# Redesigning a Nanobody Interface Against a DUF6879 Domain-Containing Protein

The target is a DUF6879 domain-containing protein from Pseudonocardiaceae, a family of actinobacteria; the sequence shown may be one domain of it. The binder is a nanobody, a single antibody domain that contacts its partner mainly through three loops, CDR1, CDR2 and CDR3. All structures and outcomes here were computed from models and their interfaces, not measured by experiment.

Target sequence: MTPDEYFADHAENFWRTDDSGCWKLERQQHFVESGDTSWDAFTAGDWPKALRLLEERRQKVADYEKRIARHGFEVRRVRVVEEPISPYLLWELNSLHIRRQVGGKIRVVDGAAAADLEREEVLPELFILGRKVIYQVLYTENGELEGARKSEDPGLIHHWTATVRRLYDDGEDLRTFFAREVAGRRLSPTC

Starting nanobody: QVQLVETGGGLVQAGGSLRLSCAASGRSFDFLTMAWFRQAPGTEREFVALINRLGDTIYADSVKGRFVISRDNDKNMAYLQMNSLKSEDTAIYYCGAVYFVPSSLRLRPSAYKYWGQGTQVTVSS

Predicted structure:
Amino acid sequence: MTPDEYFADHAENFWRTDDSGCWKLERQQHFVESGDTSWDAFTAGDWPKALRLLEERRQKVADYEKRIARHGFEVRRVRVVEEPISPYLLWELNSLHIRRQVGGKIRVVDGAAAADLEREEVLPELFILGRKVIYQVLYTENGELEGARKSEDPGLIHHWTATVRRLYDDGEDLRTFFAREVAGRRLSPTC
Amino acid sequence: QVQLVETGGGLVQAGGSLRLSCAASGRSFDFLTMAWFRQAPGTEREFVALINRLGDTIYADSVKGRFVISRDNDKNMAYLQMNSLKSEDTAIYYCGAVYFVPSSLRLRPSAYKYWGQGTQVTVSS
């Protein structure tokens, strides 16, 4: 699927998610956030503007989380974080922290735990919609979205749901991780 | 498939205000980037404003400070509040939408997949 096809298909299926909920696994340490104005400010080196733009989203993110709750399912995210925390991740963790504060379910898995699992099975970028749809999201080495591979195979969905659930259950709540490792840190445009 | 219908166009005196609405079909509105474009006779379709699925907004320089784009995801609506209207704002206004658009292409009409039929805005002196 191309990027546009992936987003269209995801949009058609997302609000039909069953009570198994959604599971998202983010393994890569950087992505290009095309179309995100806070990302544009971040890449231009304007950290105060990037943070202000993230804060301005708080109510819309809260409304989105309330809408998910009204549909009767949950969205759980596992974010793998390697040390040292990349500039992209400092930006993304500020965005995810806002989502966590307004009801999003987000846990952090350290890079060493992820690497241990990867000795047996590569961890893909995943978005799972209930029991019926799994997307492997595809990115370039530079973190640009290339599209996705879609599957409706129940065996594949069960396998990856169990894997992401295990990572989530062993993960650290983002609020705790953020307070310890991220809060008060300033991005340097010259890193 | 997404269907878009604009309403709210009309005749207004310079300095006046008008609010355009764009109704979208389906359950996928939350994930769309919504945009307004306009076209005056003898010109190409011109970017006016966009609002992405995150609520970020971008405005053309010619309308910045006068126009406000917004969205209501519960009602599947996008809006364009047009204030301090000028005669040069006279055009057909089109609502456009797309699920994914790179930052480099987001101001281009060719990047948008779904379009309304347009609504005429006429600003009299």
């Amino acid at each position: 699927m191309t990027p546009d096809e992936y987003f269209a298909d995801h949009a058609e299926n997302f609000w039909r998610t069953d009570d198994s909920g959604c599971w998202k696994l983010e393994r890569q340490q950087h992505f290009v956030e095309s179309g995100d104005t806070s990302w544009d400010a971040f890449t231009a080196g304007d950290w105060p503007k990037a943070l202000r733009l993230l804060e301005e989203r708080r109510q819309k993110v809260a409304d989105y989380e309330k809408r998910i709750a009204r549909h009767g399912f949950e969205v759980r995210r596992v974010r793998v974080v390697e040390e040292p925390i990349s500039p992209y991740l400092l930006w993304e963790l500020n965005s995810l922290h806002i989502r966590r504060q307004v009801g999003g379910k987000i846990r952090v898995v350290d890079g060493a735990a992820a690497a241990d699992l990867e000795r047996e099975e590569v961890l893909p970028e995943l978005f799972i919609l209930g029991r019926k749809v799994i997307y492997q999201v595809l990115y370039t080495e530079n973190g640009e979205l290339e599209g996705a591979r879609k599957s409706e195979d129940p065996g594949l969905i069960h396998h990856w749901t169990a894997t992401v659930r295990r990572l989530y259950d062993d993960g650290e709540d983002l609020r705790t991780f953020f307070a310890r490792e991220v809060a008060g840190r300033r991005l340097s445009p010259t890193c | 498939q997404v269907q878009l219908v604009e309403t709210g166009g009309g005749l207004v005196q310079a300095g006046g205000s008008l609010r355009l609405s764009c109704a979208a079909s389906g359950r996928s509105f939350d994930f769309l980037t919504m945009a307004w474009f306009r076209q005056a006779p003898g010109t190409e379709r011109e970017f006016v404003a966009l609002i992405n699925r995150l609520g970020d907004t971008i405005y053309a320089d010619s309308v910045k400070g006068r126009f406000v784009i917004s969205r209501d995801n519960d009602k599947n609506m996008a809006y364009l509040q047009m204030n301090s209207l000028k005669s040069e704002d006279t055009a057909i206004y089109y609502c456009g939408a797309v699920y994914f658009v790179p930052s480099s292409l987001r101001l281009r009409p060719s990047a948008y997949k779904y379009w309304g039929q347009g609504t005429q805005v006429t600003v009299s002196s």

Residues are numbered sequentially along each chain, not by an antibody scheme.

## The site and the starting interface

The target site combines helical residues, among them P3, D4, F7, A11, F14, T37, D40, R57 and R67, with loop residues W15, R16, S34, G35, D36 and L145. It offers greasy and aromatic surface beside charged groups of both signs.

In the starting model, binder CDR1 places F31 against target H10, A11, F14 and W15, S28 against A11, and D30 in a salt bridge with R67. In CDR2, L54 lies on target R57, while D56 forms a salt bridge with R57 and hydrogen bonds with T37. In CDR3, Y99 covers target F7, A8 and A11, F100 meets P3 and F7, and R106 and K113 form salt bridges with D40 and D4. This design is the first reference; each candidate is compared with the best design so far.

## R27K/Y99K

With R27K in CDR1 and Y99K in CDR3, the association of this binder with the target is predicted to deteriorate sharply. The reference is unchanged. Binder R27 had only marginal contact with target A11 and W15, whereas Y99 lay across F7, A8 and A11. The model finds no reliable placement for either lysine. Losing the aromatic ring at 99 is a plausible cause, but the pair does not separate the two mutations.

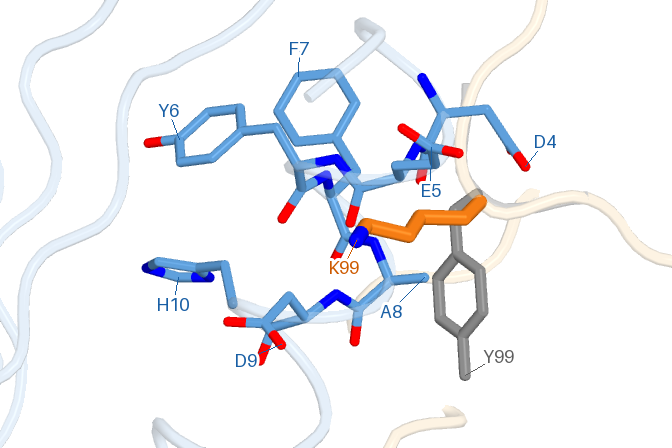
Y99K laid onto the reference pose near target F7, A8 and H10, with the old side chain in gray, the new one in orange and the target's residues in blue. In every panel, a dashed line is a polar contact in that particular model; the text counts only contacts that most of the models share.

## F31L

The predicted consequence of F31L, in CDR1, for complex formation with the target is a large loss, and F31 is retained. Phenylalanine touches target H10, A11, F14 and W15; leucine has no dependable modelled position there. Leucine is still hydrophobic, so the inference is that this partly aromatic pocket wants a ring, not just a greasy side chain.

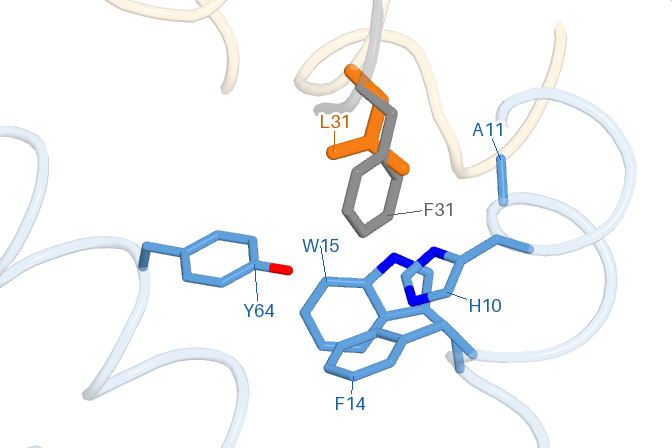
F31L beside target H10, A11, F14, W15 and Y64.

## S28Y

The CDR1 substitution S28Y is predicted to underperform the reference, which therefore stands. The tyrosine keeps the contact with target A11 and adds E12. Elsewhere, the backbones of binder Y99 and F100 gain hydrogen bonds to D4, and F100 reaches S34, but binder D74 loses its salt bridge with R70. The contact changes are mixed and do not settle the matter; the larger side chain may simply suit this spot poorly.

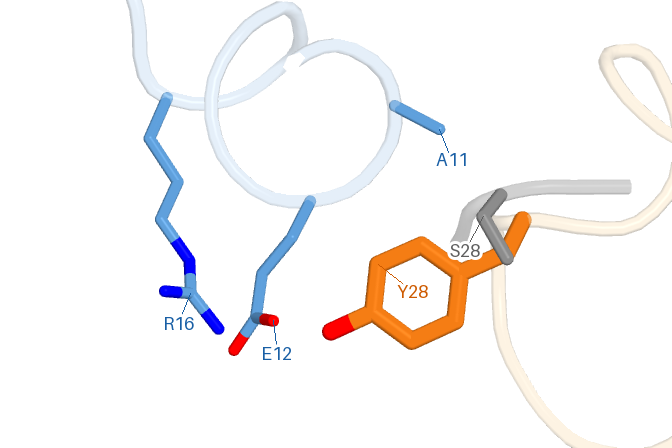
S28Y near target A11, E12 and R16.

## F31Q

With F31Q, the association of this binder with the target is predicted to deteriorate, and F31 again stays in the reference. Of the four target residues that phenylalanine touches, glutamine keeps only A11. New backbone hydrogen bonds from binder Y99 and F100 to D4 accompany the change, as does loss of the D74 salt bridge with R70. A polar side chain without a ring is a likely poor match for F14 and W15. Why glutamine fares less badly than leucine is not explained by the contacts.

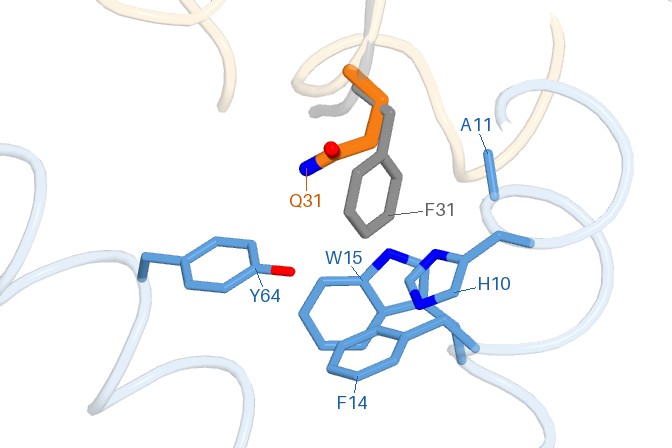
F31Q facing target H10, A11, F14, W15 and Y64.

## L54D/D56E

The predicted consequence of L54D/D56E, both in CDR2, for complex formation with the target is a large loss. Neither mutation is carried forward. Binder L54 rested on target R57, but D54 makes only slight contact with R57 and K60. E56 keeps the salt bridge with R57 and the hydrogen bonds with T37, and also remains close to like-charged D36. Two more distant links disappear: N52 to the backbone of G35, and R106 to D40. Added negative charge near D36 may contribute, though the two mutations cannot be judged separately.

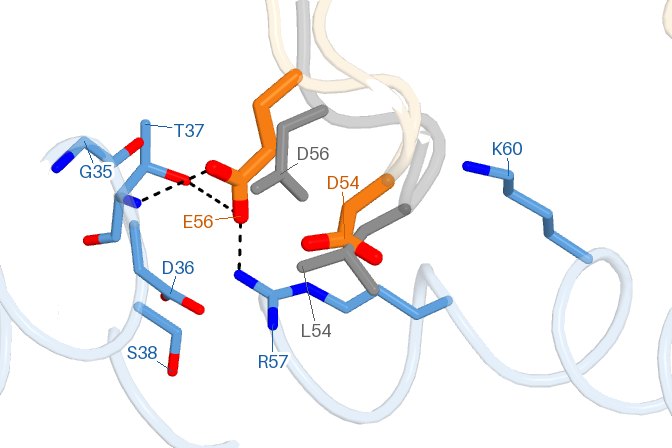
L54D/D56E around target G35, D36, T37, R57 and K60.

## D30N

The CDR1 substitution D30N is predicted to outperform the reference, and it becomes the new reference. D30 had a salt bridge with target R67 and contact with W15. N30 gives up the salt bridge but hydrogen-bonds with both residues while still touching W15. In addition, the backbone of binder R27 hydrogen-bonds to R67, the S28 side chain to the backbone of A11, and F31 now reaches Y64. The inference is that a neutral polar group suits this mixed surface at least as well as a full charge.

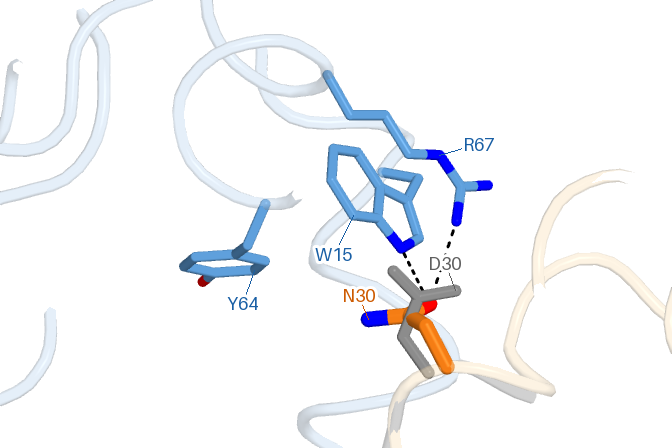
D30N beside target W15, Y64 and R67.

## S28Y/F31M

With S28Y/F31M, the association of this binder with the target is predicted to deteriorate sharply, so the D30N design remains the reference. There, S28 hydrogen-bonds to the backbone of target A11, and F31 touches H10, A11, F14, W15 and Y64. Neither replacement settles into a trustworthy modelled position. Methionine is hydrophobic but has no ring, which fits the behavior of the other F31 variants, although S28Y may share the cost.

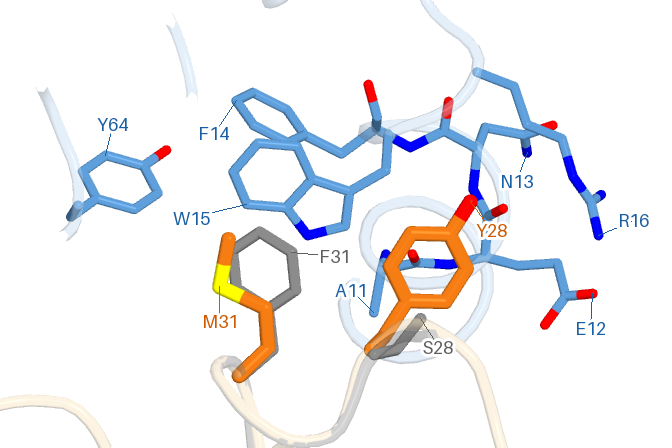
S28Y/F31M laid onto the reference pose near target A11, E12, F14, W15 and Y64.

## S28H/S103K

The predicted consequence of S28H/S103K, in CDR1 and CDR3, for complex formation with the target is a large loss; the reference keeps both serines. H28 still touches target A11 but no longer hydrogen-bonds to its backbone. K103 keeps contact with S34, adds G35 and forms a salt bridge with D40. An extra salt bridge therefore does not rescue the pair. The bulk at 28 is one possible cause, but the lysine's own effect is not isolated.

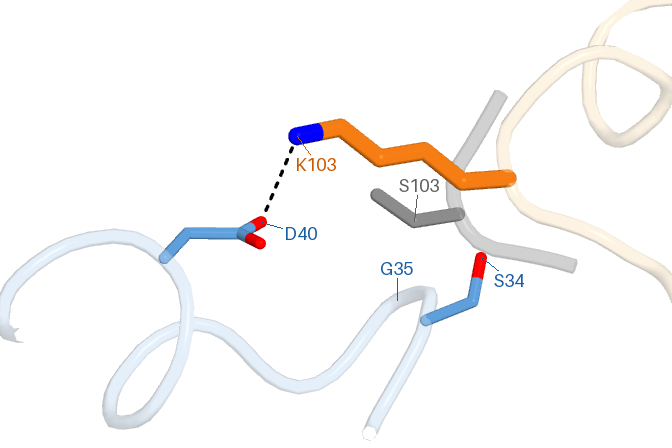
S103K, from the S28H/S103K candidate, near target S34, G35 and D40.

## R53I

The CDR2 substitution R53I is predicted to underperform the reference by a wide margin, and R53 is kept. Arginine barely grazes target F7, yet isoleucine cannot be placed with confidence. So slight a contact does not explain so large an effect. One tentative reading is that the positive charge matters beyond direct contact.

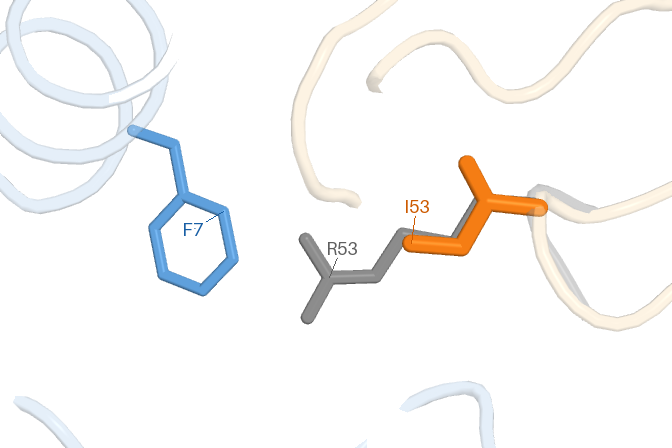
R53I laid onto the reference pose near target F7.

## R53P

With R53P, the association of this binder with the target is predicted to deteriorate sharply, and the reference does not change. Once more, a marginal contact with target F7 gives way to a side chain with no dependable placement. Proline also lacks arginine's charge, and it restricts the backbone as well; the contacts cannot say which matters.

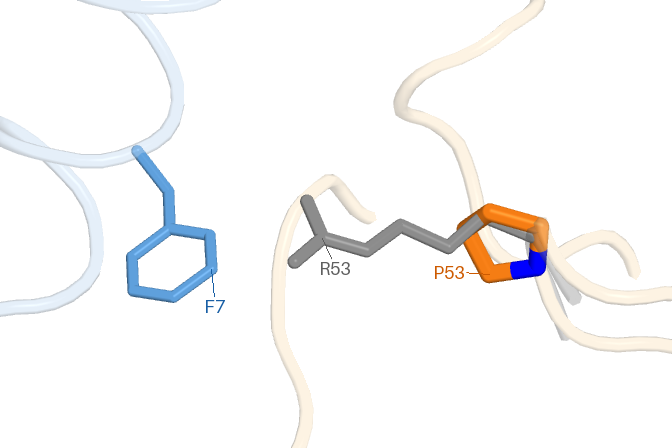
R53P laid onto the reference pose near target F7.

## L54Y/F100Y

The predicted consequence of L54Y/F100Y, in CDR2 and CDR3, for complex formation with the target is a gain, and both tyrosines enter the reference. Y54 keeps the contact with target R57. Y100 retains P3, F7 and L145 and adds D4. Binder R53 now lies against F7, and R71 against K60. Tyrosine pairs an aromatic ring with a polar hydroxyl, which plausibly suits surfaces where greasy and charged residues mix. The share due to each mutation is unknown.

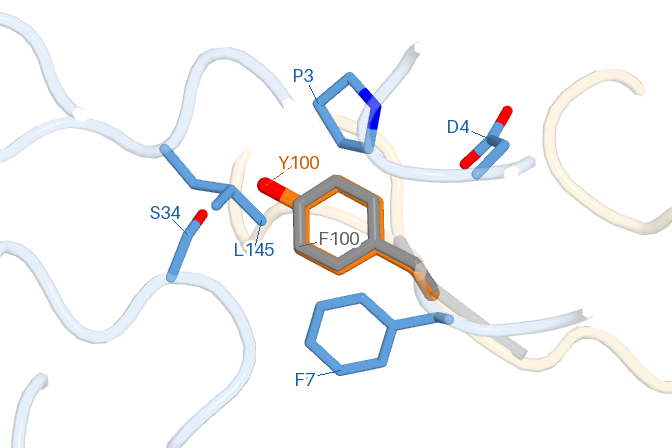
F100Y, from the L54Y/F100Y candidate, near target P3, D4, F7, S34 and L145.

## Y99L

The CDR3 substitution Y99L is predicted to underperform the reference by a wide margin, so Y99 stays. Tyrosine covers target F7, A8 and A11, while leucine has no reliable modelled position. Since leucine is hydrophobic too, the likely shortfall is the missing aromatic ring.

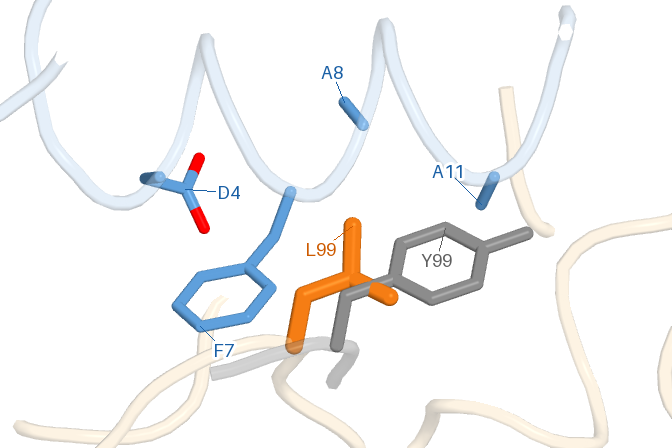
Y99L beside target D4, F7, A8 and A11.

## P102T/R106Y/P109A

With P102T/R106Y/P109A, all in CDR3, the association of this binder with the target is predicted to improve, and the three mutations join the reference together. T102 makes firmer contact with target S34 than P102 did. Y106 gives up the salt bridge with D40 and rests on G35 instead. Position 109 has no steady target contact before or after. The salt bridge thus appears dispensable in this combination, but no single mutation can claim the gain.

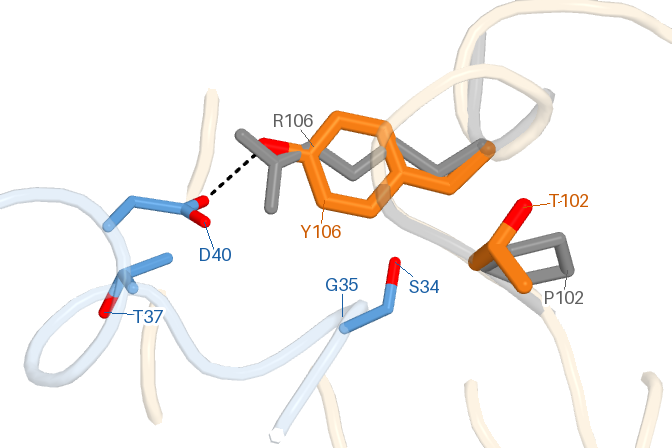
P102T/R106Y near target S34, G35, T37 and D40.

## Y100N/V101T/S104H

The predicted consequence of Y100N/V101T/S104H, again in CDR3, for complex formation with the target is a large loss, and none of the three is adopted. Y100 touched target P3, D4, F7 and L145; N100 keeps only F7. T101 grazes S34 and G35 as valine did, and position 104 makes no steady contact either way. Also lost are the N30 hydrogen bond to R67, the R53 contact with F7 and the T102 contact with S34. The smaller, ringless N100 is a plausible contributor, not an isolated cause.

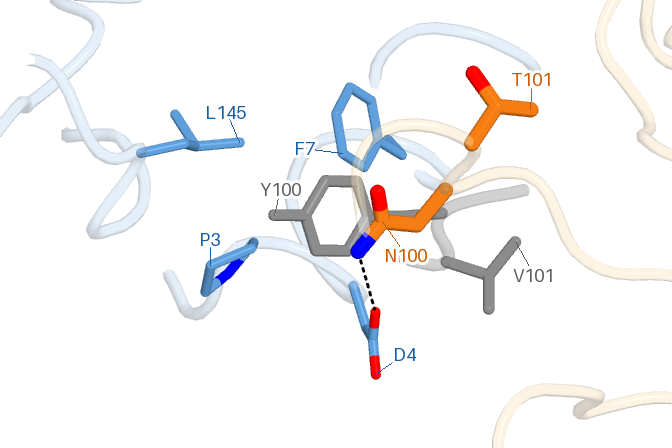
Y100N/V101T near target P3, D4, F7 and L145.

## S104N

The CDR3 substitution S104N is predicted to match the reference, which is left as it was. Neither serine nor asparagine makes steady contact with the target, so little change is unsurprising: one small polar side chain replaces another away from the interface.

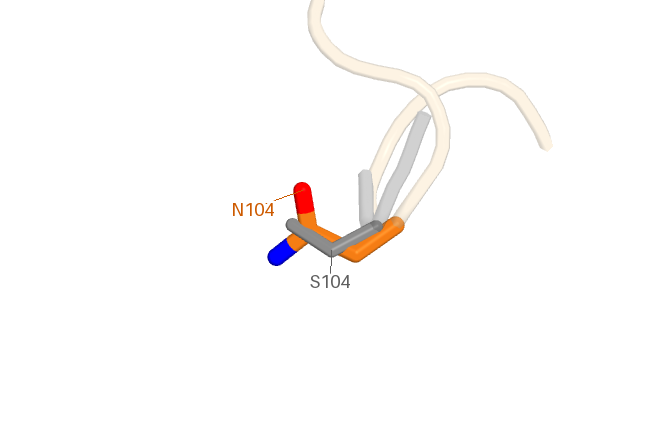
S104N, with no target residue close enough to be drawn.

## N30D/Y54L

With N30D/Y54L, the association of this binder with the target is predicted to deteriorate, and N30 and Y54 remain. D30 restores the salt bridge with target R67, and L54 touches D36 and R57. However, binder R27 loses its contact with W15 and its backbone hydrogen bond to R67, and S28 loses its hydrogen bond to the backbone of A11. Some hydrogen bonds appear elsewhere, including D56 to the backbone of T37. A regained charge pair evidently does not offset the rest, though the two reversals are not separated.

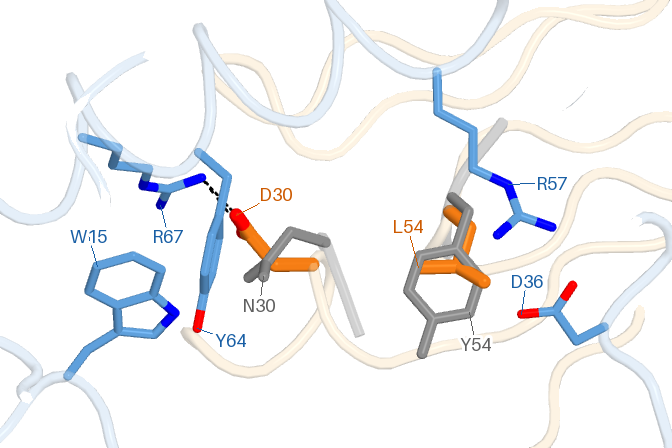
N30D/Y54L near target W15, D36, R57, Y64 and R67.

## The final design

The best design overall is the last reference, which carries D30N/L54Y/F100Y/P102T/R106Y/P109A. It is predicted to outperform the starting nanobody by a wide margin.

Final nanobody: QVQLVETGGGLVQAGGSLRLSCAASGRSFNFLTMAWFRQAPGTEREFVALINRYGDTIYADSVKGRFVISRDNDKNMAYLQMNSLKSEDTAIYYCGAVYYVTSSLYLRASAYKYWGQGTQVTVSS

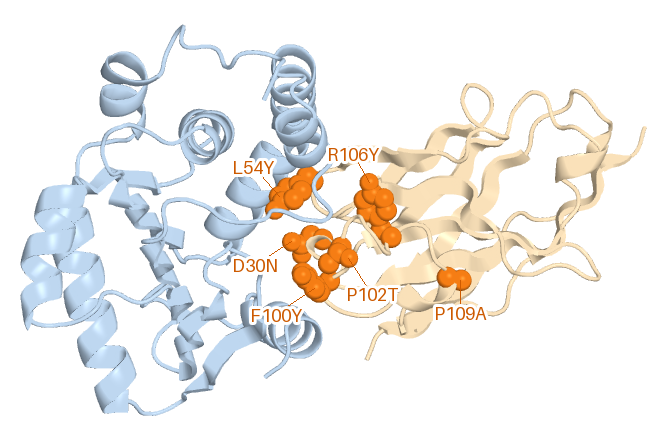
The whole final complex, with the target in pale blue, the binder in pale orange and the side chains that differ from the start as orange spheres.

## What this target wants from a binder

The predictions favor aromatic side chains at two binder positions above all. At 31, phenylalanine serves the pocket formed by target H10, A11, F14, W15 and Y64; leucine and glutamine each fall short alone, as does methionine alongside S28Y. At 99, tyrosine suits F7, A8 and A11, and leucine is no substitute. Tyrosine at 100, near P3, D4, F7 and L145, and at 54, on R57, is also favored, but those two arrived together.

Around these rings, the predictions favor restraint. Position 28 appears to want a small serine able to hydrogen-bond to the backbone of A11; tyrosine is worse alone, and histidine appears only in a losing pair. Position 30 favors neutral asparagine, close to W15 and R67, over aspartate. Position 53 favors arginine over isoleucine or proline, for reasons its contacts leave open. T102 and Y106 are supported only as a set with A109.

What to avoid, on this evidence, is trading a ring for a merely greasy or polar side chain, adding bulk at 28, or assuming that a new salt bridge must help. D56, with its links to R57 and T37, and K113, with its salt bridge to D4, look sensible to keep, but neither has been tested alone.